The target is a bacterial YtkA-like domain-containing protein, with this sequence: MKVSVSFNIVLAAFFWVSGCGQKGEELGLKAETRSCPLYFPSENLCAEISWLKGPSADSPSQFAVFFWNKGTGSATGPLIDPISQVGAFLRMSCCGSISFPKIEKTSMGTYSVSEIRFTPGNWEVYIQLKNGEQVDKQFVKVQLDD

The starting design is a 76-residue minibinder: VELSEEEYRRKREKDKRLRRILEEMLRELVRANGGNISDEEYEKIKNEMADLLWQMVLYDFSDEEIFELIVRRFLQ

Folding the sequences together gives this model.
């Protein structure tokens, strides 16, 4: 067996590591260096958006959002239901366009946001917690080219 | 969004109040532009505005936020 075969295996592993999905899993904490991508002070909750379809301007997009207690949970568990009503909406940064997708609870601490219709441009994707008069909102930026 | 009957009633009252104001603003905008819009196009704008208003009321946007976004989108 040539040493070059071992070298090729190492190169293949190196290319695999450079892949976003593979790198994200191996170094999952790197993307979550702050441990709380979206923080909701009203309930001391963290949340994270995970795209199931898109984000895309060409077809309806969909994401899941996961909630956990700051300090005791993570995106992989244990998840917890917010006490607040959970909502989602989209807003274009430039021009005030706003859109209200479909939102459904799918399991403990997990919501599906679907029928998301982007156009090209810069969007803000909001997650809202509402409890009575108290409203807590956080967002991620989404940039879509034509 | 699931609401109690009392919450739903309060939201409908807010929607009705704001809708009346915004529809008046739309009417004034159309008149100021010489009425250069077909009845069909006017009804389309009115209905789209009403639908957006109701969603913003359901999501507890403030009056100021509602006016800012709806005026910017439909009445500018």
């Amino acid at each position: 067996m040539k040493v070059s075969v071992s070298f090729n295996i190492v190169l293949a592993a190196f290319f695999w590591v450079s892949g976003c999905g593979q790198k994200g899993e191996e170094l999952g904490l790197k993307a979550e260096t702050r441990s709380c991508p979206l923080y909701f002070p009203s309930e001391n909750l963290c949340a994270e958006i995970s795209w199931l379809k898109g984000p895309s301007a060409d077809s309806p997009s969909q994401f899941a959002v996961f909630f956990w207690n700051k300090g005791t949970g993570s995106a992989t568990g244990p998840l917890i239901d917010p006490i607040s009503q959970v909502g989602a909406f989209l807003r274009m940064s430039c021009c005030g366009s706003i859109s209200f997708p479909k939102i459904e609870k799918t399991s403990m601490g997990t919501y599906s946001v679907s029928e998301i219709r982007f156009t090209p441009g810069n969007w803000e994707v909001y997650i809202q917690l509402k409890n009575g008069e108290q409203v807590d909102k956080q967002f991620v930026k989404v940039q879509l080219d034509d | 969004v699931e609401l109690s009957e009392e919450e739903y009633r309060r939201k409908r009252e807010k929607d009705k109040r704001l809708r009346r104001i915004l529809e008046e603003m739309l009417r004034e905008l159309v008149r100021a532009n010489g009425g250069n819009i077909s009845d069909e196009e006017y009804e389309k704008i009115k209905n789209e505005m009403a639908d957006l208003l109701w969603q913003m009321v359901l999501y507890d946007f403030s009056d100021e936020e509602i006016f800012e976004l709806i005026v910017r989108r439909f009445l500018q």

The site of interest on the target is built largely from strands. It includes the nonpolar side chains of Phe89, Ile98, Phe100 and Val135, small residues such as Gly87, Ala88, Cys95 and Gly96, and charged ones such as Arg91, Lys130, Glu133 and Lys137.

Every structure and binding effect described here is computed, not measured. Each round mutates the running best, which at first is the starting design, a binder with no reliable modelled position on the target.

Round 1. What happens when Met56 to Pro and Tyr59 to Arg are made together in the binder's second helix?

Prediction: The variant is a poorer predicted binder and is dropped. Neither it nor the start settles convincingly on the target, so there are no contacts to compare. Proline tends to disrupt helices, but its effect cannot be separated from that of the arginine.

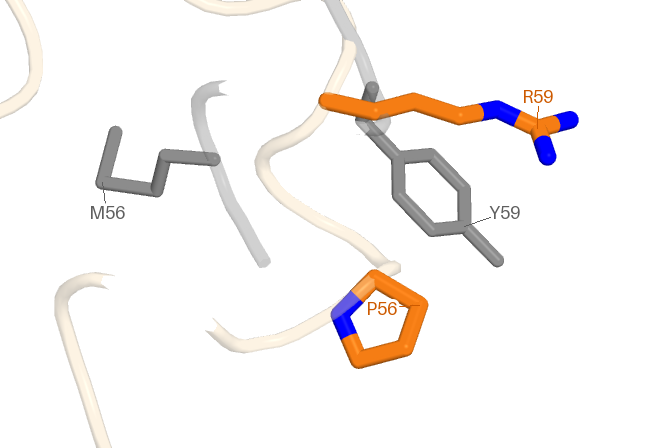
Met56 to Pro and Tyr59 to Arg, with the old binder laid onto the new pose; old side chains are gray, new ones orange, and target residues, none near enough to appear here, blue. These views use one predicted model apiece and draw its polar contacts as dashes; the discussion ignores those that don't recur across predictions.

Round 2. What does Leu69 to Ile do in the third helix?

Prediction: It is predicted to boost binding and joins the running best. The design now has a credible pose, with Ile69 resting against the target's Ile98. Isoleucine is as greasy as leucine but branches closer to the backbone, a shape that may fit this nonpolar surface better.

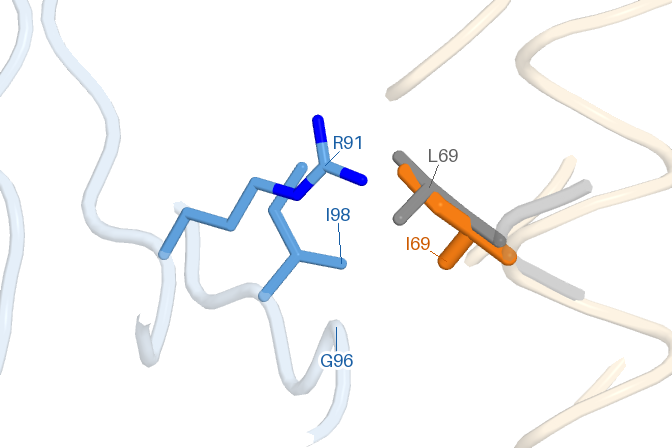
Leu69 to Ile, with the target's Arg91, Gly96 and Ile98.

Round 3. How does the binder fare with two loop mutations, Val1 to Met and Asp60 to Asn?

Prediction: It comes out ahead in the prediction, and both are kept. Val1 only grazed the target's Gln85, and Met1 has no stable contact at this stage. Asp60 lay against the target's Lys130 and Val135, forming a salt bridge with the lysine. Asn60 keeps the packing but trades the bridge for a hydrogen bond to the backbone of the target's Gly132. An amide can donate such a bond where a carboxylate cannot, which may help, though neither mutation is tested alone.

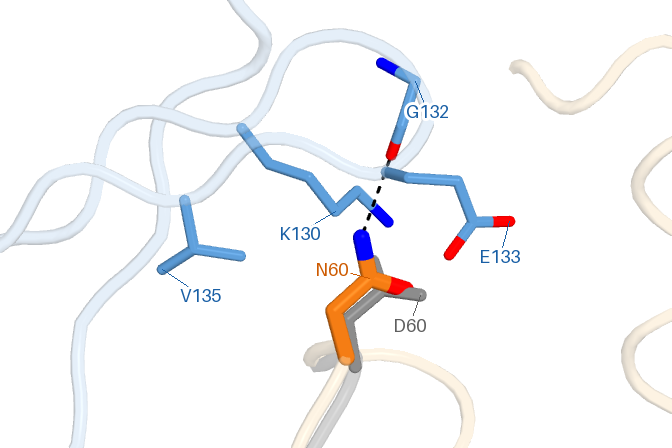
Asp60 to Asn, with the target's Lys130, Gly132, Glu133 and Val135.

Round 4. What about Tyr59 to His at the end of the second helix, with Phe61 to Val in the following loop?

Prediction: The variant is predicted to bind far worse, so both are discarded. Tyr59 lay across the target's Gly87, Ala88, Phe89 and Phe100, hydrogen bonding to the backbone of Ala88 and, through its own backbone, to Gln128. Phe61 covered the target's Phe89, Ile98 and Phe100. With both replaced, the pose is no longer dependable, probably because the smaller side chains cannot cover this hydrophobic patch.

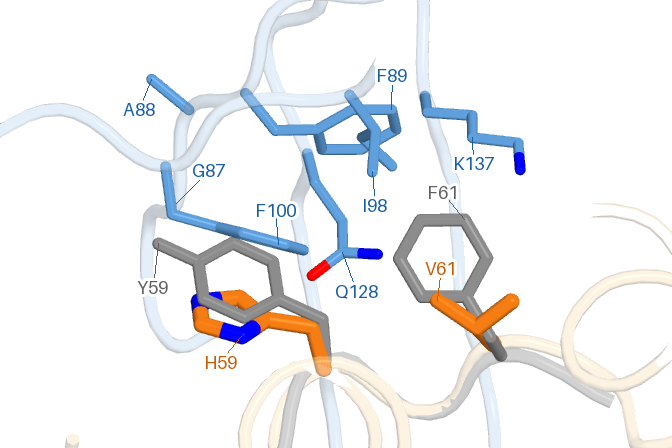
Tyr59 to His and Phe61 to Val, laid onto the earlier design's pose, with target residues including Ala88, Phe89, Ile98 and Phe100.

Round 5. What comes of Glu2 to His near the N-terminus, plus Glu68 to Asp in the third helix?

Prediction: Predicted binding is about the same, and the running best stands. Either residue at position 2 just brushes the target's Gln85, and neither acid at 68 holds a contact. The binder's Met1 also comes to rest on Gln85, with no evident benefit.

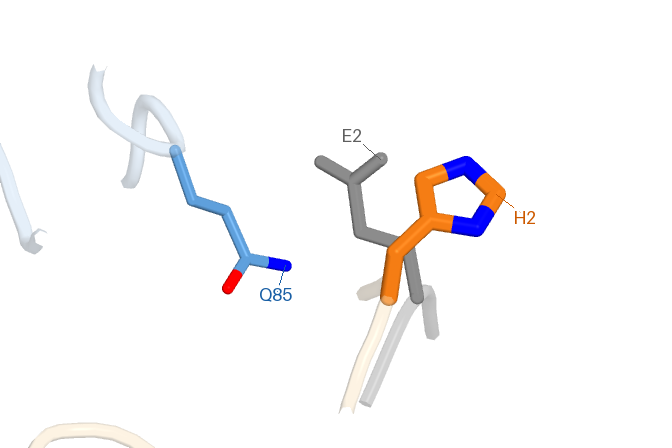
Glu2 to His, with the target's Gln85.

Round 6. How does the third helix respond to Ile69 to Phe and Arg72 to Asp?

Prediction: This variant comes out far behind in the prediction and is set aside. Ile69 sat against the target's Arg91 and Ile98, and Arg72 against its Cys95, but the variant has no trustworthy pose. The ring may be too bulky, or the aspartate too short and polar, or both.

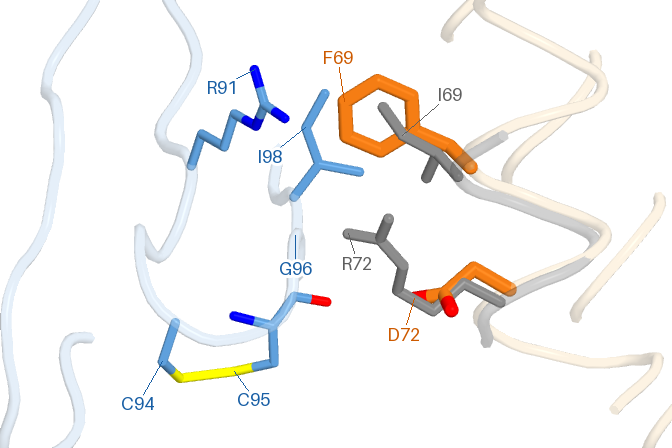
Ile69 to Phe and Arg72 to Asp, with the target's Arg91, Cys94, Cys95, Gly96 and Ile98.

Round 7. What does Tyr59 to Val do by itself?

Prediction: It is predicted to diminish binding sharply, and the tyrosine stays. This single mutation is enough to lose the reliable pose. Valine has neither a flat ring to lay over the target's Gly87, Ala88, Phe89 and Phe100 nor a hydroxyl for hydrogen bonding, which suggests that Tyr59 anchors the interface.

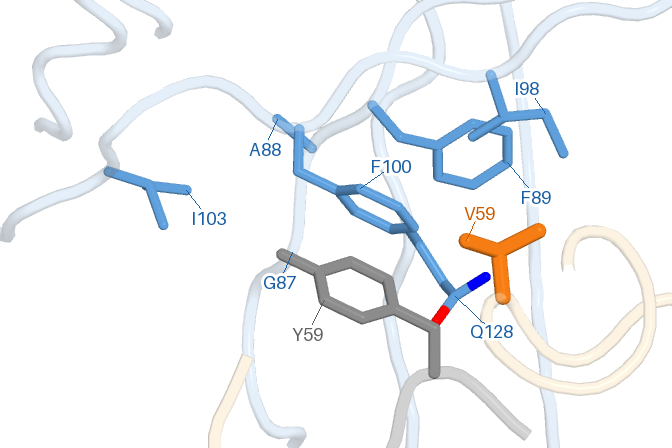
Tyr59 to Val, with target residues including Gly87, Ala88, Phe89, Phe100 and Gln128.

Round 8. What is the effect of Asp51 to Tyr, earlier in the second helix?

Prediction: The result is a better predicted binder and becomes the running best. Asp51 made no lasting contact, while Tyr51 just reaches the target's Phe100. Elsewhere, the binder's Glu7 gains a salt bridge to the target's Lys130. A ring may suit the rim of the hydrophobic patch better than a charge, but so light a touch explains little.

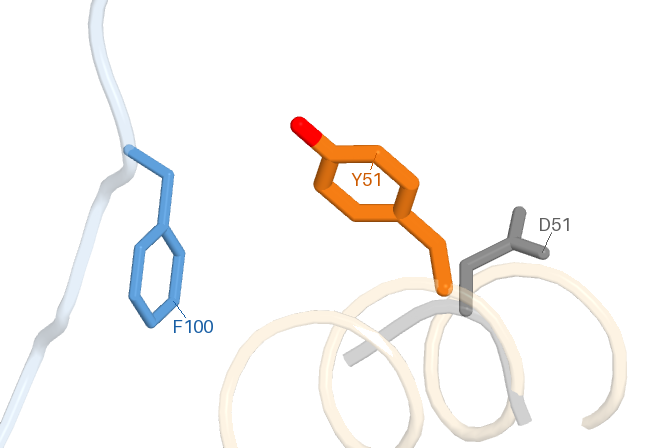
Asp51 to Tyr, with the target's Phe100.

Round 9. And Leu58 to Asn, next to the binder's Tyr59?

Prediction: The design is predicted to bind worse, so leucine remains. Leu58 only skimmed the target's Lys130, whereas Asn58 hydrogen bonds to it through the backbone. That gain does not explain the setback. Perhaps a nonpolar side chain here supports the binder's own fold.

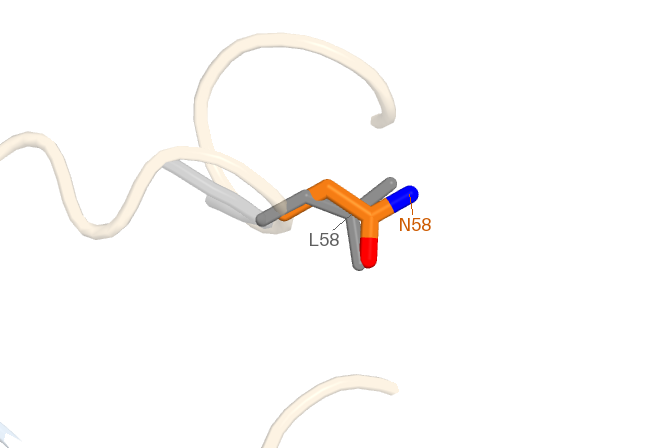
Leu58 to Asn, with no target residue near enough to show.

Round 10. What follows from Arg72 to Leu in the third helix?

Prediction: It comes out ahead in the prediction and is carried forward. Arg72 touched the target's Cys95 and hydrogen bonded to its backbone. Leu72 gives up that bond but packs against both Cys95 and Gly96, and the design improves even as the binder's Glu7 loses its salt bridge to the target's Lys130. These small target residues seem to suit a compact, nonpolar partner.

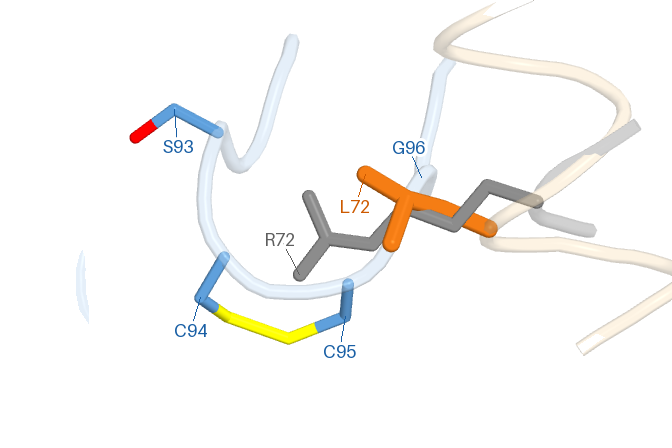
Arg72 to Leu, with the target's Ser93, Cys94, Cys95 and Gly96.

Round 11. What do two charge reversals do, Glu2 to Lys and, in the first helix, Glu13 to Arg?

Prediction: The variant is roughly level in the prediction and is not adopted. Glu2 by now has a backbone hydrogen bond to the target's Gln85, which fades to a faint touch with Lys2. Position 13 stays clear of the target with either charge.

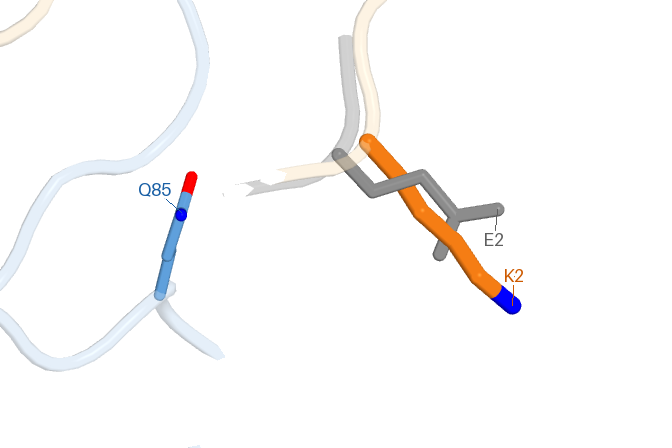
Glu2 to Lys, with the target's Gln85.

Round 12. How does Leu58 to Glu compare?

Prediction: It is a poorer predicted binder and is not kept. Like asparagine, glutamate turns a light touch on the target's Lys130 into a backbone hydrogen bond, and no salt bridge forms. The binder's Asn60 gains a bond to the backbone of the target's Glu133. Meanwhile, the binder's Met1 and Lys11 move away from Lys130, and its Glu2 lets go of the target's Gln85. The contacts are mixed, but both polar replacements falling behind suggests that leucine's nonpolar character matters.

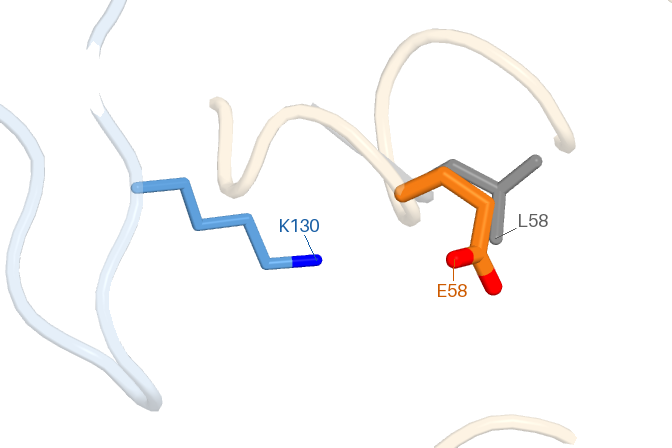
Leu58 to Glu, with the target's Lys130.

Round 13. What does Glu2 to Lys do alone?

Prediction: Predicted binding is essentially unchanged, and Glu2 stays. The backbone bond to the target's Gln85 again dwindles to a graze, while the binder's Leu58 gains one to the target's Lys130. Charge at position 2 appears to matter little.

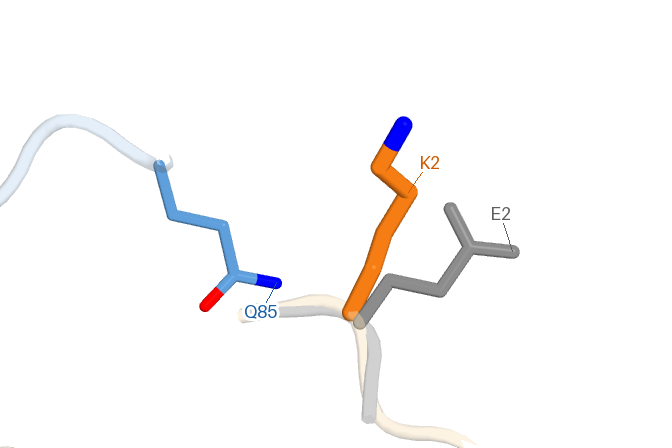
Glu2 to Lys as a single mutation, with the target's Gln85.

Round 14. What happens with Leu72 to Asn?

Prediction: The mutation is predicted to diminish binding, so Leu72 is retained. Asparagine loses the packing on the target's Cys95 and Gly96, and the binder's Met56 slips off the target's Ile98. The salt bridge from the binder's Glu7 to the target's Lys130 returns, but evidently does not compensate. This supports the idea that position 72 works through nonpolar packing.

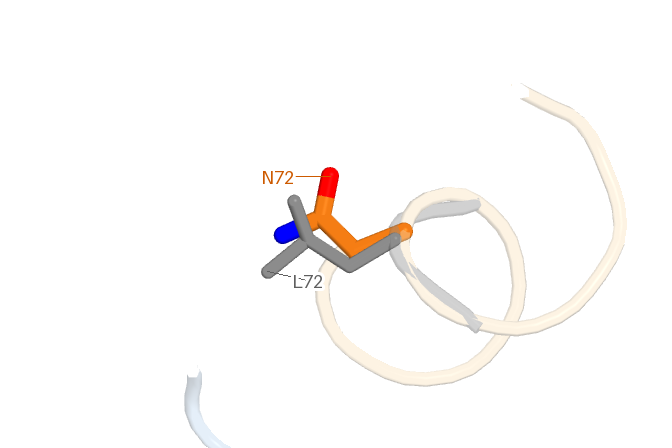
Leu72 to Asn, with the old binder laid onto the new pose and no target residue near enough to show.

Round 15. What of Met25 to Arg in the first helix, together with Gln55 to Lys in the second?

Prediction: The pair makes a much poorer predicted binder and is discarded. Position 25 has no regular target contact either way, and Lys55 lies on the target's Phe100 as Gln55 did. The binder's Met56 loses its hold on the target's Ile98, but that hardly explains so large a drop. A charge beside the hydrophobic patch could be costly, or arginine could disturb the binder's own packing.

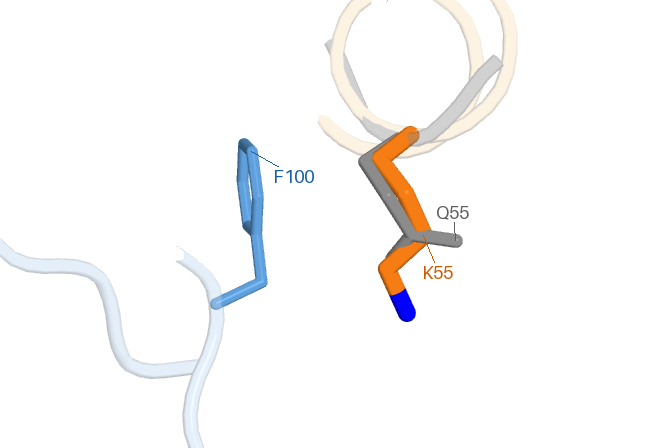
Gln55 to Lys, with the target's Phe100.

Round 16. How does Val71 to Ser play out in the third helix?

Prediction: It makes no real difference to predicted binding, and the running best is unchanged. Neither side chain engages the target. A backbone hydrogen bond appears between the binder's Leu58 and the target's Lys130, again without apparent benefit.

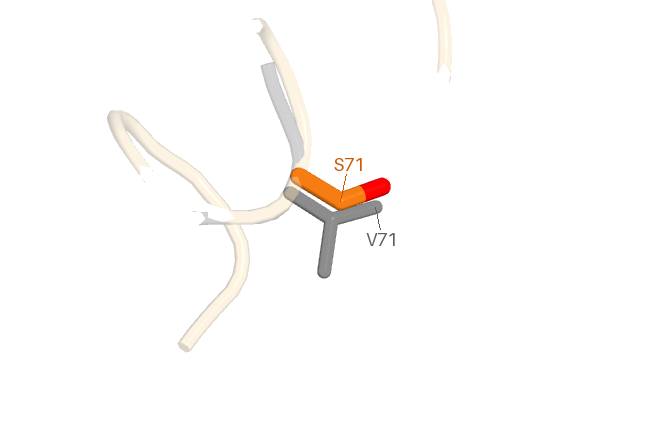
Val71 to Ser, with no target residue near enough to show.

Round 17. And Asn36 to Lys, in the loop after the first helix?

Prediction: The two designs are about even in the prediction, so Asn36 stays. Neither residue keeps a contact with the target, which likely explains why the added charge goes unnoticed.

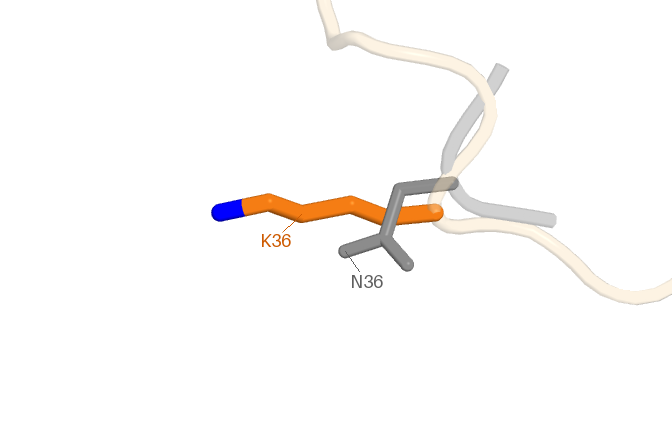
Asn36 to Lys, with no target residue near enough to show.

The best design overall comes from round 10 and carries Val1 to Met, Asp51 to Tyr, Asp60 to Asn, Leu69 to Ile and Arg72 to Leu. It is a far better predicted binder than the start, with a confidently modelled interface.

Its sequence is: MELSEEEYRRKREKDKRLRRILEEMLRELVRANGGNISDEEYEKIKNEMAYLLWQMVLYNFSDEEIFEIIVLRFLQ

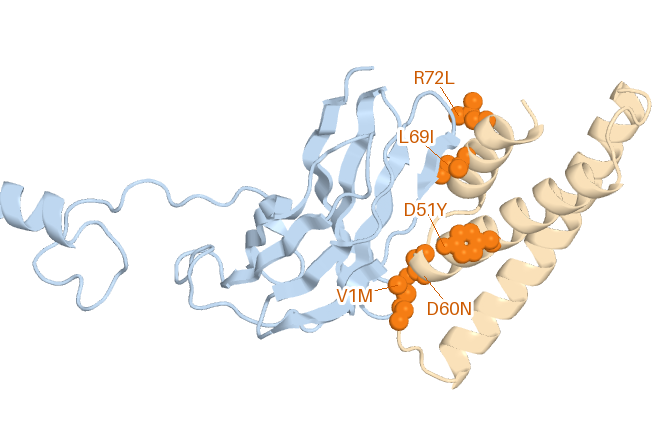
The whole final complex, with the target in pale blue, the binder in pale orange and the side chains that differ from the start as orange spheres.

What does this target want from a binder? The predictions favor covering its Phe89, Ile98 and Phe100 with large nonpolar side chains, supplied here by the binder's Leu52, Met56, Tyr59 and Phe61. The clearest case is tyrosine at 59, which combines ring packing with hydrogen bonding to a target strand. In the third helix, they favor isoleucine at 69, against the target's Arg91 and Ile98, and leucine at 72, against its Cys95 and Gly96. Tyrosine is preferred to aspartate at 51, and asparagine at 60, tested only alongside Met1, provides a hydrogen bond to the target's Gly132.

The modelled interface also has salt bridges from the binder's Arg10 and Glu65 to the target's Glu133 and Lys137, respectively, though no round tests them. The mutations tried at binder positions 2, 13, 36, 68 and 71 change little. The predictions argue against shrinking Tyr59 or putting polar side chains at 58 or 72. With less certainty, because these were tried only in pairs, they also warn against proline at 56, valine at 61, phenylalanine at 69 and positive charges at 25 and 55.